A glutamate lying between arginines, on the strand face of the Ig-like V-type domain of human hyaluronan and proteoglycan link protein 2, marks the site considered here. The binder is a nanobody, and both chains are numbered sequentially rather than by an antibody scheme. Every complex is a model, and every binding outcome is a prediction drawn from it.

The target sequence is: PHYLLPPIHEVIHSHRGATATLPCVLGTTPPSYKVRWSKVEPGELRETLILITNGLHARGYGPLGGRARMRRGHRLDASLVIAGVRLEDEGRYRCELINGIEDESVALTLS

The starting nanobody is: QVQLVESGGGLVQPGRSLRLSCAASGYTVSSLRNAWYRQAPGKQRELVASIYPDGDTRYADSVKGRFTISRDNGKNTVYLQMNSLKPEDTAVYYCNVYYSEYWGQGTQVTVSS

Predicted structure:
Amino acid sequence: PHYLLPPIHEVIHSHRGATATLPCVLGTTPPSYKVRWSKVEPGELRETLILITNGLHARGYGPLGGRARMRRGHRLDASLVIAGVRLEDEGRYRCELINGIEDESVALTLS
Amino acid sequence: QVQLVESGGGLVQPGRSLRLSCAASGYTVSSLRNAWYRQAPGKQRELVASIYPDGDTRYADSVKGRFTISRDNGKNTVYLQMNSLKPEDTAVYYCNVYYSEYWGQGTQVTVSS
Repeated sequence: PHYLLPPIHEVIHSHRGATATLPCVLGTTPPSYKVRWSKVEPGELRETLILITNGLHARGYGPLGGRARMRRGHRLDASLVIAGVRLEDEGRYRCELINGIEDESVALTLS
Repeated sequence: QVQLVESGGGLVQPGRSLRLSCAASGYTVSSLRNAWYRQAPGKQRELVASIYPDGDTRYADSVKGRFTISRDNGKNTVYLQMNSLKPEDTAVYYCNVYYSEYWGQGTQVTVSS
């Protein structure tokens, strides 16, 4: 009874200047939800908020927030798109679904 | 290495208060999501409260208005203030950091006449 689908690949490979997509896809729509994207820097045990969305509107945060957006056109698609990938974007990313019942999340590595 | 040590549990009467503490080492409490979970006998572990690096907090509906999560960065400690305790709050309370990655040993809270 989980809303988030596990990603096919946990490691997303990219290069400088490319556009990277970090998948976070729902199998069915929860009654209400909010998605919170964050990044954990390698080796630092510190997470930084990137973006919060309720499926209709998204708000970016911090240095990555200006280059990150939701993949558009899908109510079941909370995937994060990072434009102009830089070396400092490497790391661990987490998509957390906040639905008021239980916490669900998926984690991905951008390499 | 991350270590989490809970304290402050005990036996209390309904309507009373307790304050739980989670002393953390190996990370800075303001840098990651910290949360309290609880598990009553025969039930699944459930989220009680969470606090995010940006200061945002979330609460389970069953405790909203009665419990408050907070942190003291100087002591690297996360707290759960539990007011107006009810018998259904009886459970082992666990401190958690970074979702399901790190857990404390738990502290028992029993609310009973």

The glutamate is target E96, with R36 and R94 nearby and the L45–R46–E47 strand to one side. Each trial alters the parent sequence, the best design so far, and is compared with it.

The first trial, R33D in CDR1, gives a poorer predicted binder. The binder's R33 forms salt bridges with target E96 and D103, whereas the variant has no reliable docked position. Aspartate would bring negative charge to an already acidic patch, probably turning attraction into repulsion.

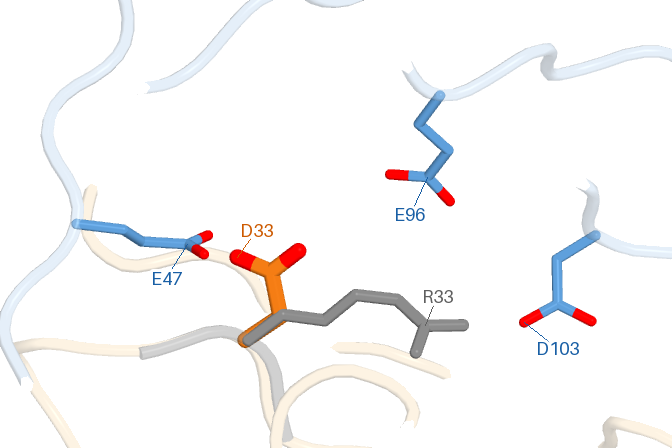
R33D superposed on the parent pose near target E47, E96 and D103, with the old side chain gray, the new one orange and target residues blue. The close-ups each come from a single predicted structure, whose polar contacts are dashed; the text goes by what most predictions agree on, which may be fewer bonds.

Y27P in CDR1 together with Y52V in CDR2 is computed to be unfavorable. In the parent, Y27 rests against target L45, while Y52 lies against R36 and E96 and hydrogen-bonds to the latter. The variant cannot be placed with confidence, and the loss of either ring could be responsible.

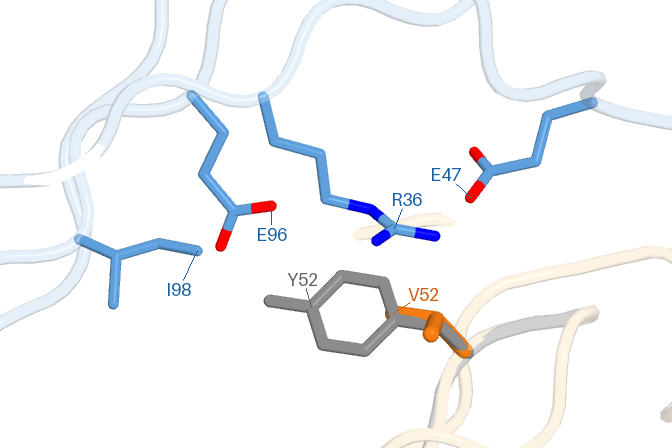
Y52V overlaid on the parent pose, with target R36, E47, E96 and I98.

With G26K in CDR1 and Y98L in CDR3, the modelled interface deteriorates. G26 only grazes target L45, and Y98 packs against V40. No dependable arrangement emerges, and a change in CDR1 shape cannot be separated from the loss of the aromatic contact.

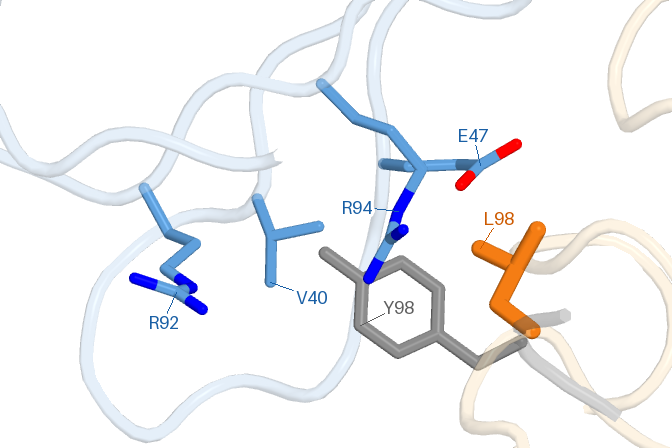
Y98L overlaid on the parent pose, near target V40, E47 and R94.

Y52E alone is disfavored by the calculation, and its docking is uncertain. Although a glutamate might pair with target R36, it would also approach E96, to which the tyrosine hydrogen-bonds. Like-charge repulsion and the missing ring are both plausible costs.

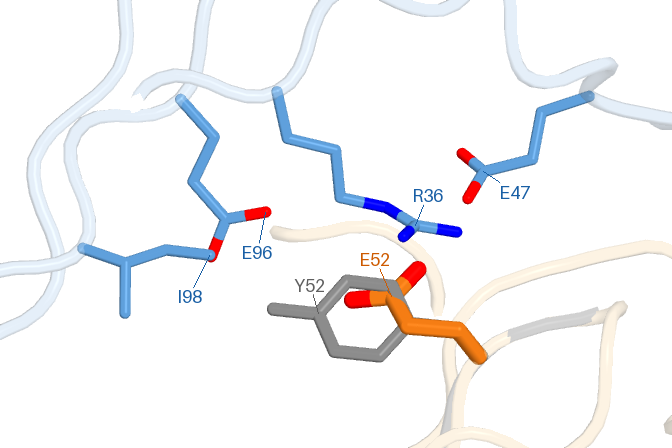
Y52E in the parent's frame, with target R36, E47, E96 and I98.

S31N in CDR1 is computed to be favorable. Asparagine preserves the serine's packing against target R46 and its main-chain hydrogen bond with E47, and adds a hydrogen bond to R46. The longer amide side chain appears to reach a partner that the hydroxyl misses. This variant becomes the parent sequence.

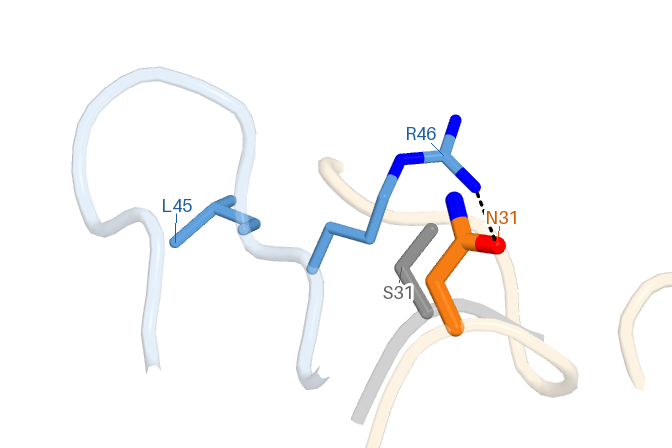
S31N beside target L45 and R46.

At the next position, L32Y yields a much poorer predicted binder. The binder's L32 nestles against target L45, R46 and E47, but the tyrosine variant finds no convincing fit. A large ring may crowd the place where CDR1 meets this strand.

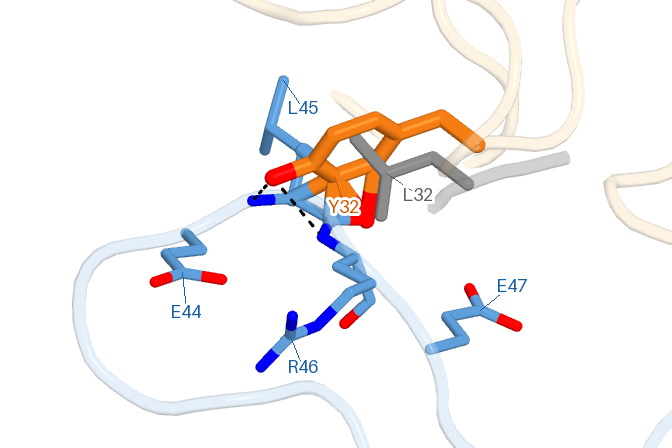
L32Y with target E44, L45, R46 and E47.

The pair Y27R and D56T is strongly disfavored by the calculation, leaving the complex ill defined. Arginine replaces the ring against target L45 with a charged group, and threonine removes a CDR2 carboxylate at the fringe of R36. Either could contribute.

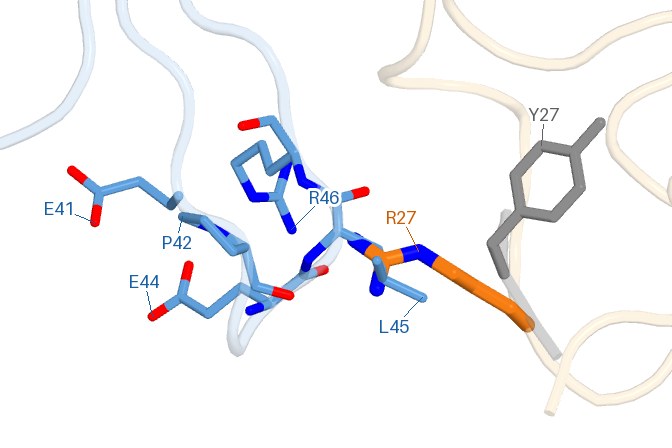
Y27R superposed on the parent pose, near target E44, L45 and R46.

When Y27G is made alone, the modelled interface deteriorates sharply, and no trustworthy pose remains. Glycine offers target L45 no side chain and makes the loop more flexible. The tyrosine probably provides hydrophobic cover, and may also support the shape of CDR1.

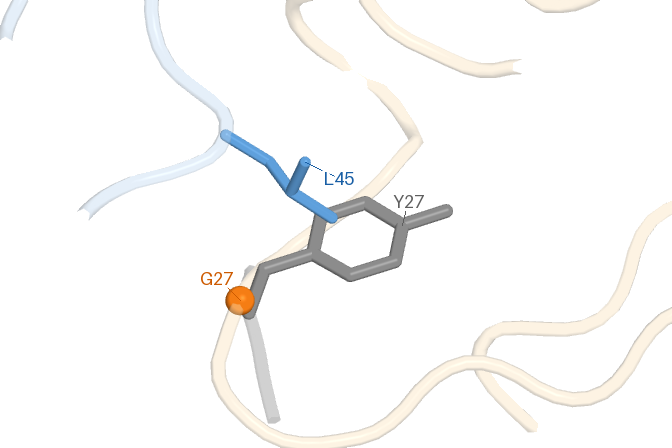
Y27G and target L45.

Combining N31W with Y52K is computed to be highly unfavorable. Tryptophan replaces the amide bonded to target R46, while lysine replaces the ring against R36 and E96, bringing positive charge near R36. With the docking unresolved, neither substitution can be singled out.

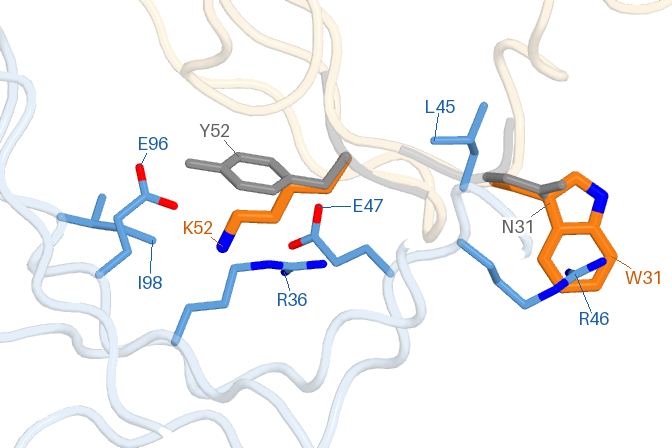
N31W and Y52K overlaid on the parent pose, with target R36, R46, E47 and E96.

Y27E with L32I produces a far poorer predicted binder, without a credible pose. Glutamate is an unlikely substitute for a ring against target L45, whereas isoleucine keeps a hydrophobic group for the L45–E47 stretch. The earlier Y27G result casts suspicion on position 27, though this trial does not isolate it.

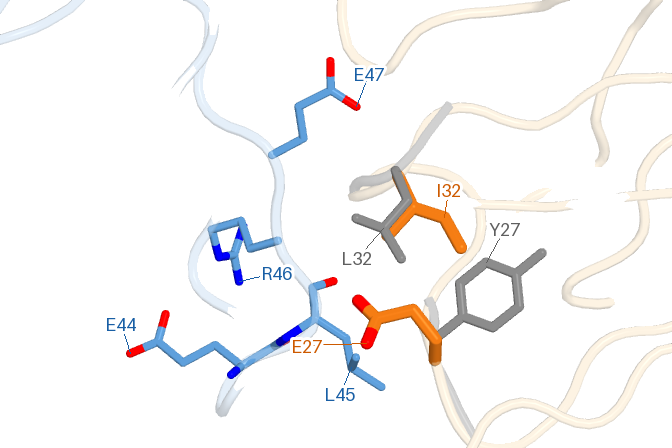
Y27E and L32I in the parent's frame, alongside target E44 to E47.

G26S is heavily disfavored by the calculation, and the nanobody's placement becomes uncertain. Because G26 scarcely meets target L45, contacts do not explain the result. CDR1 may need a backbone conformation that glycine adopts more readily than other residues.

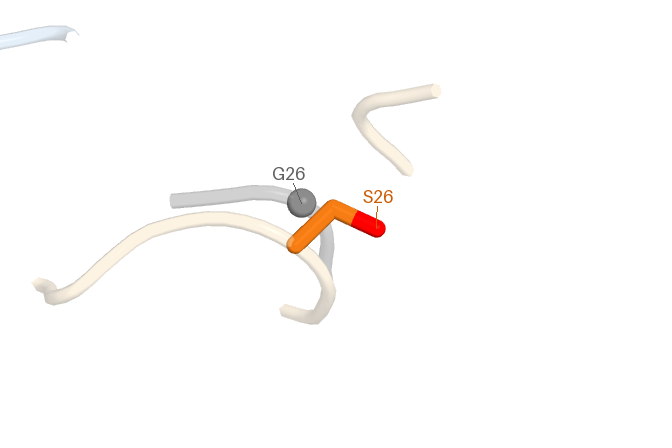
G26S, with no target residue near enough to be drawn.

With D54E in CDR2, the modelled interface improves. The salt bridge to target R36 persists, and the glutamate also packs against L49; elsewhere, the binder's Y98 gains contact with E47. An extra methylene seems to add packing without sacrificing the charge pair. E54 joins N31 in the parent sequence.

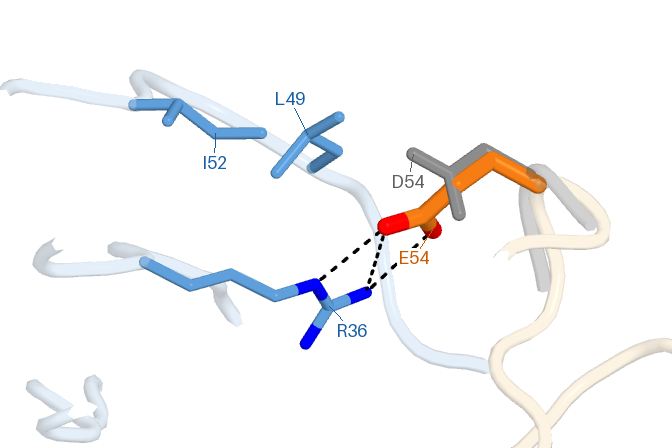
D54E with target R36, L49 and I52.

R33A paired with R58D is computed to be very unfavorable, and no settled complex results. Alanine cannot maintain R33's salt bridges to target E96 and D103, while aspartate shortens and reverses the charge of a CDR2 residue resting on I98. The loss of R33 is a likely cause, in keeping with R33D, but the effects are entangled.

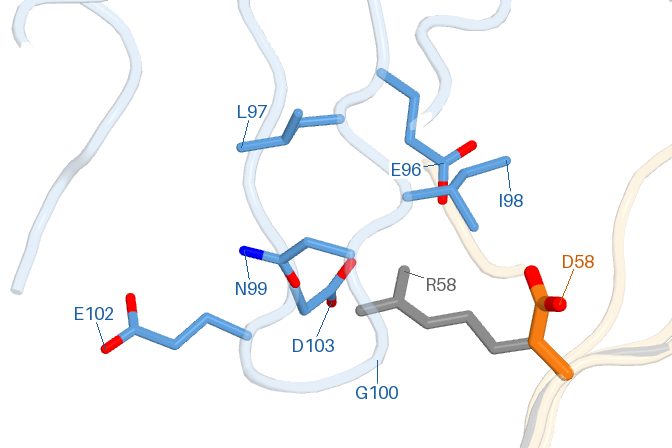
R58D superposed on the parent pose, near target I98, E102 and D103.

L32W and Y52R together make a much poorer predicted binder. Tryptophan adds bulk against target L45–E47, as tyrosine did, and arginine puts a positive charge beside R36 where a ring had packed. The pose is unreliable, so crowding and repulsion both remain conjectures.

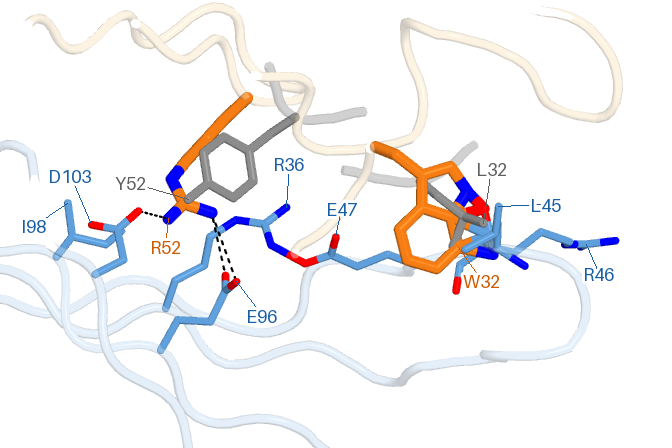
L32W and Y52R with target R36, L45, R46, E47 and E96.

Y98T leaves the modelled interface about as good as before. The tyrosine's packing against target V40 and E47 gives way to a hydrogen bond from threonine to E47. The binder's Y99 gains contact with S105, while Y52 loses its hydrogen bond to E96. These changes apparently balance, and the parent sequence keeps Y98.

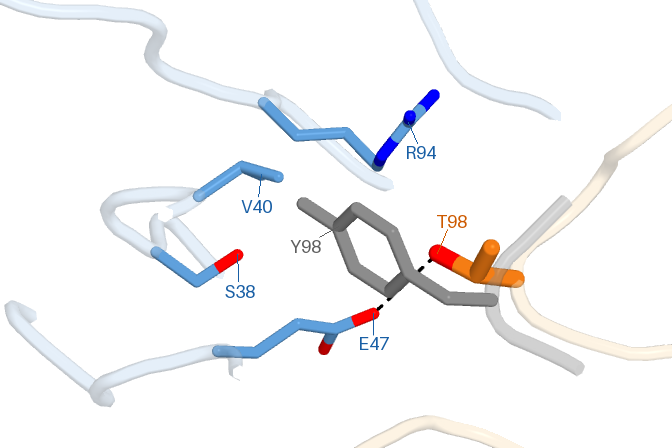
Y98T among target S38, V40, E47 and R94.

The combination of L32I and R58N is favored by the calculation and is carried forward. I32 retains leucine's contacts with target L45, R46 and E47, N58 still rests on I98, and the binder's Y52 now reaches I98 too. A better fit, or less positive charge near target K34, might help, but the contacts do not say which substitution matters. Isoleucine's acceptance here points further to Y27E as the problem in the earlier pair.

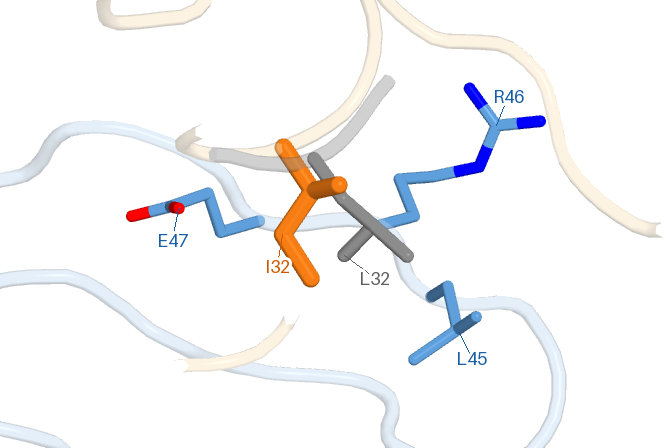
L32I against target L45, R46 and E47.

Y52H with Y59S, both in CDR2, gives a better predicted binder. In the current parent, Y52 packs against target R36 and I98; histidine keeps R36, exchanges I98 for E96, and restores the hydrogen bond to E96. Position 59 only skirts G100 before and after. Elsewhere, binder L47 meets target E102, D61 meets G100, and Y99 meets S105. A smaller polar ring may let the nanobody settle closer, although the credit belongs to the pair. Both enter the parent sequence.

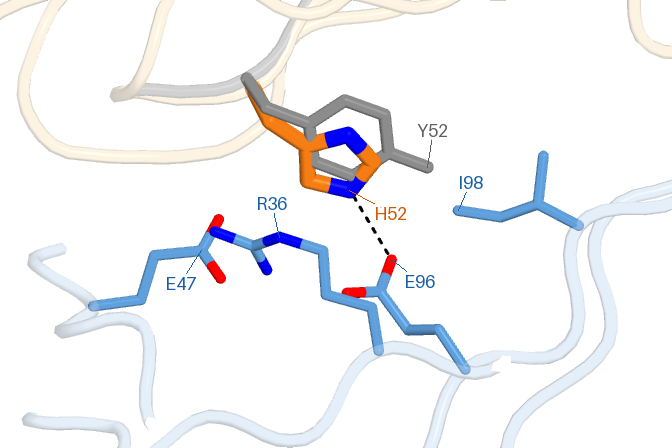
Y52H with target R36, E47, E96 and I98.

Y99E in CDR3 is computed to be unfavorable. The tyrosine lies across target R94, E96 and S105 and hydrogen-bonds to E96. Glutamate gains a salt bridge to R94 and a hydrogen bond to S105, but abandons E96. Also lost are the binder's H52 packing on E96, D61 packing on G100 and Y98 hydrogen bond to R94. The new charge pair seems not to repay losing a ring that suits both acidic and basic neighbours.

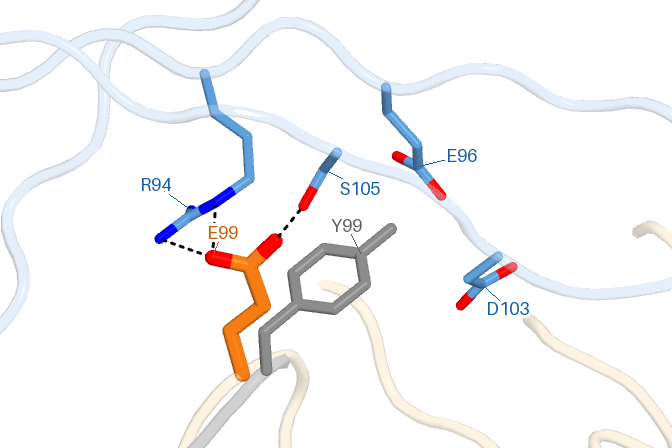
Y99E near target R94, E96, D103 and S105.

With P53T and Y98I, the modelled interface deteriorates greatly. Position 53 trades packing on target E47 for a hydrogen bond to R36. I98 of the binder still touches R94, but lacks the tyrosine's hydrogen bond to it and its contact with V40. Y99 gains contact with V40 and a hydrogen bond to R94 while leaving E96, and N31 loses its hydrogen bond to R46. This wider rearrangement may explain the decline, which cannot be assigned to either substitution alone.

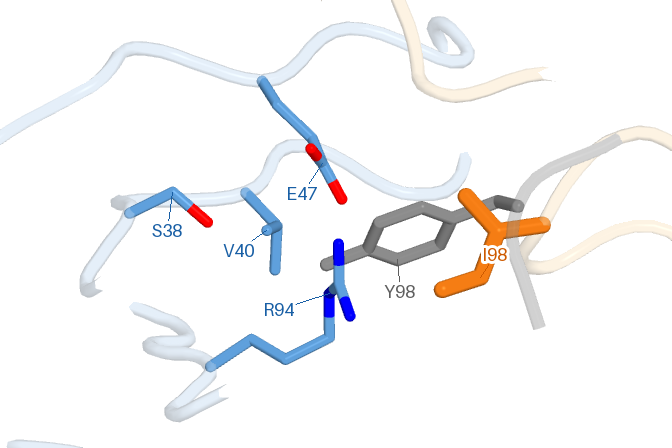
Y98I with target S38, V40, E47 and R94.

The best design is therefore the parent sequence established by Y52H and Y59S, which also carries S31N, L32I, D54E and R58N. It is a far better predicted binder than the starting nanobody, and its interface is modelled with confidence.

Its sequence is: QVQLVESGGGLVQPGRSLRLSCAASGYTVSNIRNAWYRQAPGKQRELVASIHPEGDTNSADSVKGRFTISRDNGKNTVYLQMNSLKPEDTAVYYCNVYYSEYWGQGTQVTVSS

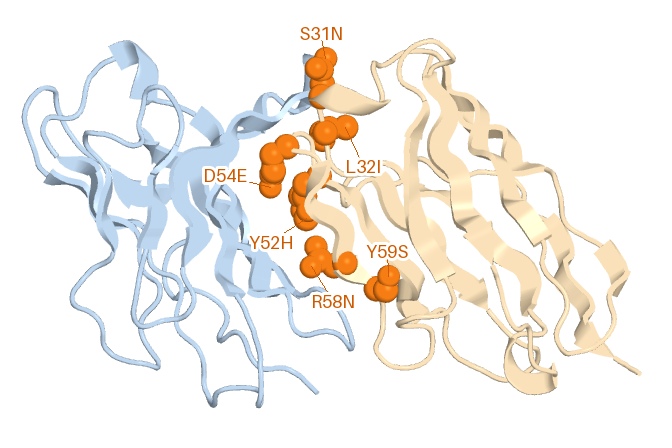
The final complex, with the target pale blue, the binder pale orange and side chains that differ from the start shown as orange spheres.

The predictions favor a binder that matches this target's mixed charges locally. Arginine at binder position 33 pairs with target E96 and D103, and an acid at 54 pairs with R36, glutamate being preferred and also reaching L49. Around E96, rings that can hydrogen-bond fare best: histidine or tyrosine at 52, and tyrosine at 99. Acids at 33, 52 or 99 are each disfavored, as are the paired substitutions that put a basic residue at 52.

Along the target's L45–E47 strand, the calculations favor tyrosine at binder position 27, asparagine at 31 and a medium-sized aliphatic residue at 32, with glycine retained at 26. Large aromatics at 32, and removal of the ring at 27, are best avoided. Position 98 accepts threonine as well as tyrosine, whereas leucine and isoleucine there appear only in disfavored pairs. Asparagine at 58 and serine at 59 belong to favored pairs, and proline at 53 is worth keeping, though none is tested alone. Overall, the predicted gains come with modest changes that preserve the existing salt bridges and the packing along this strand.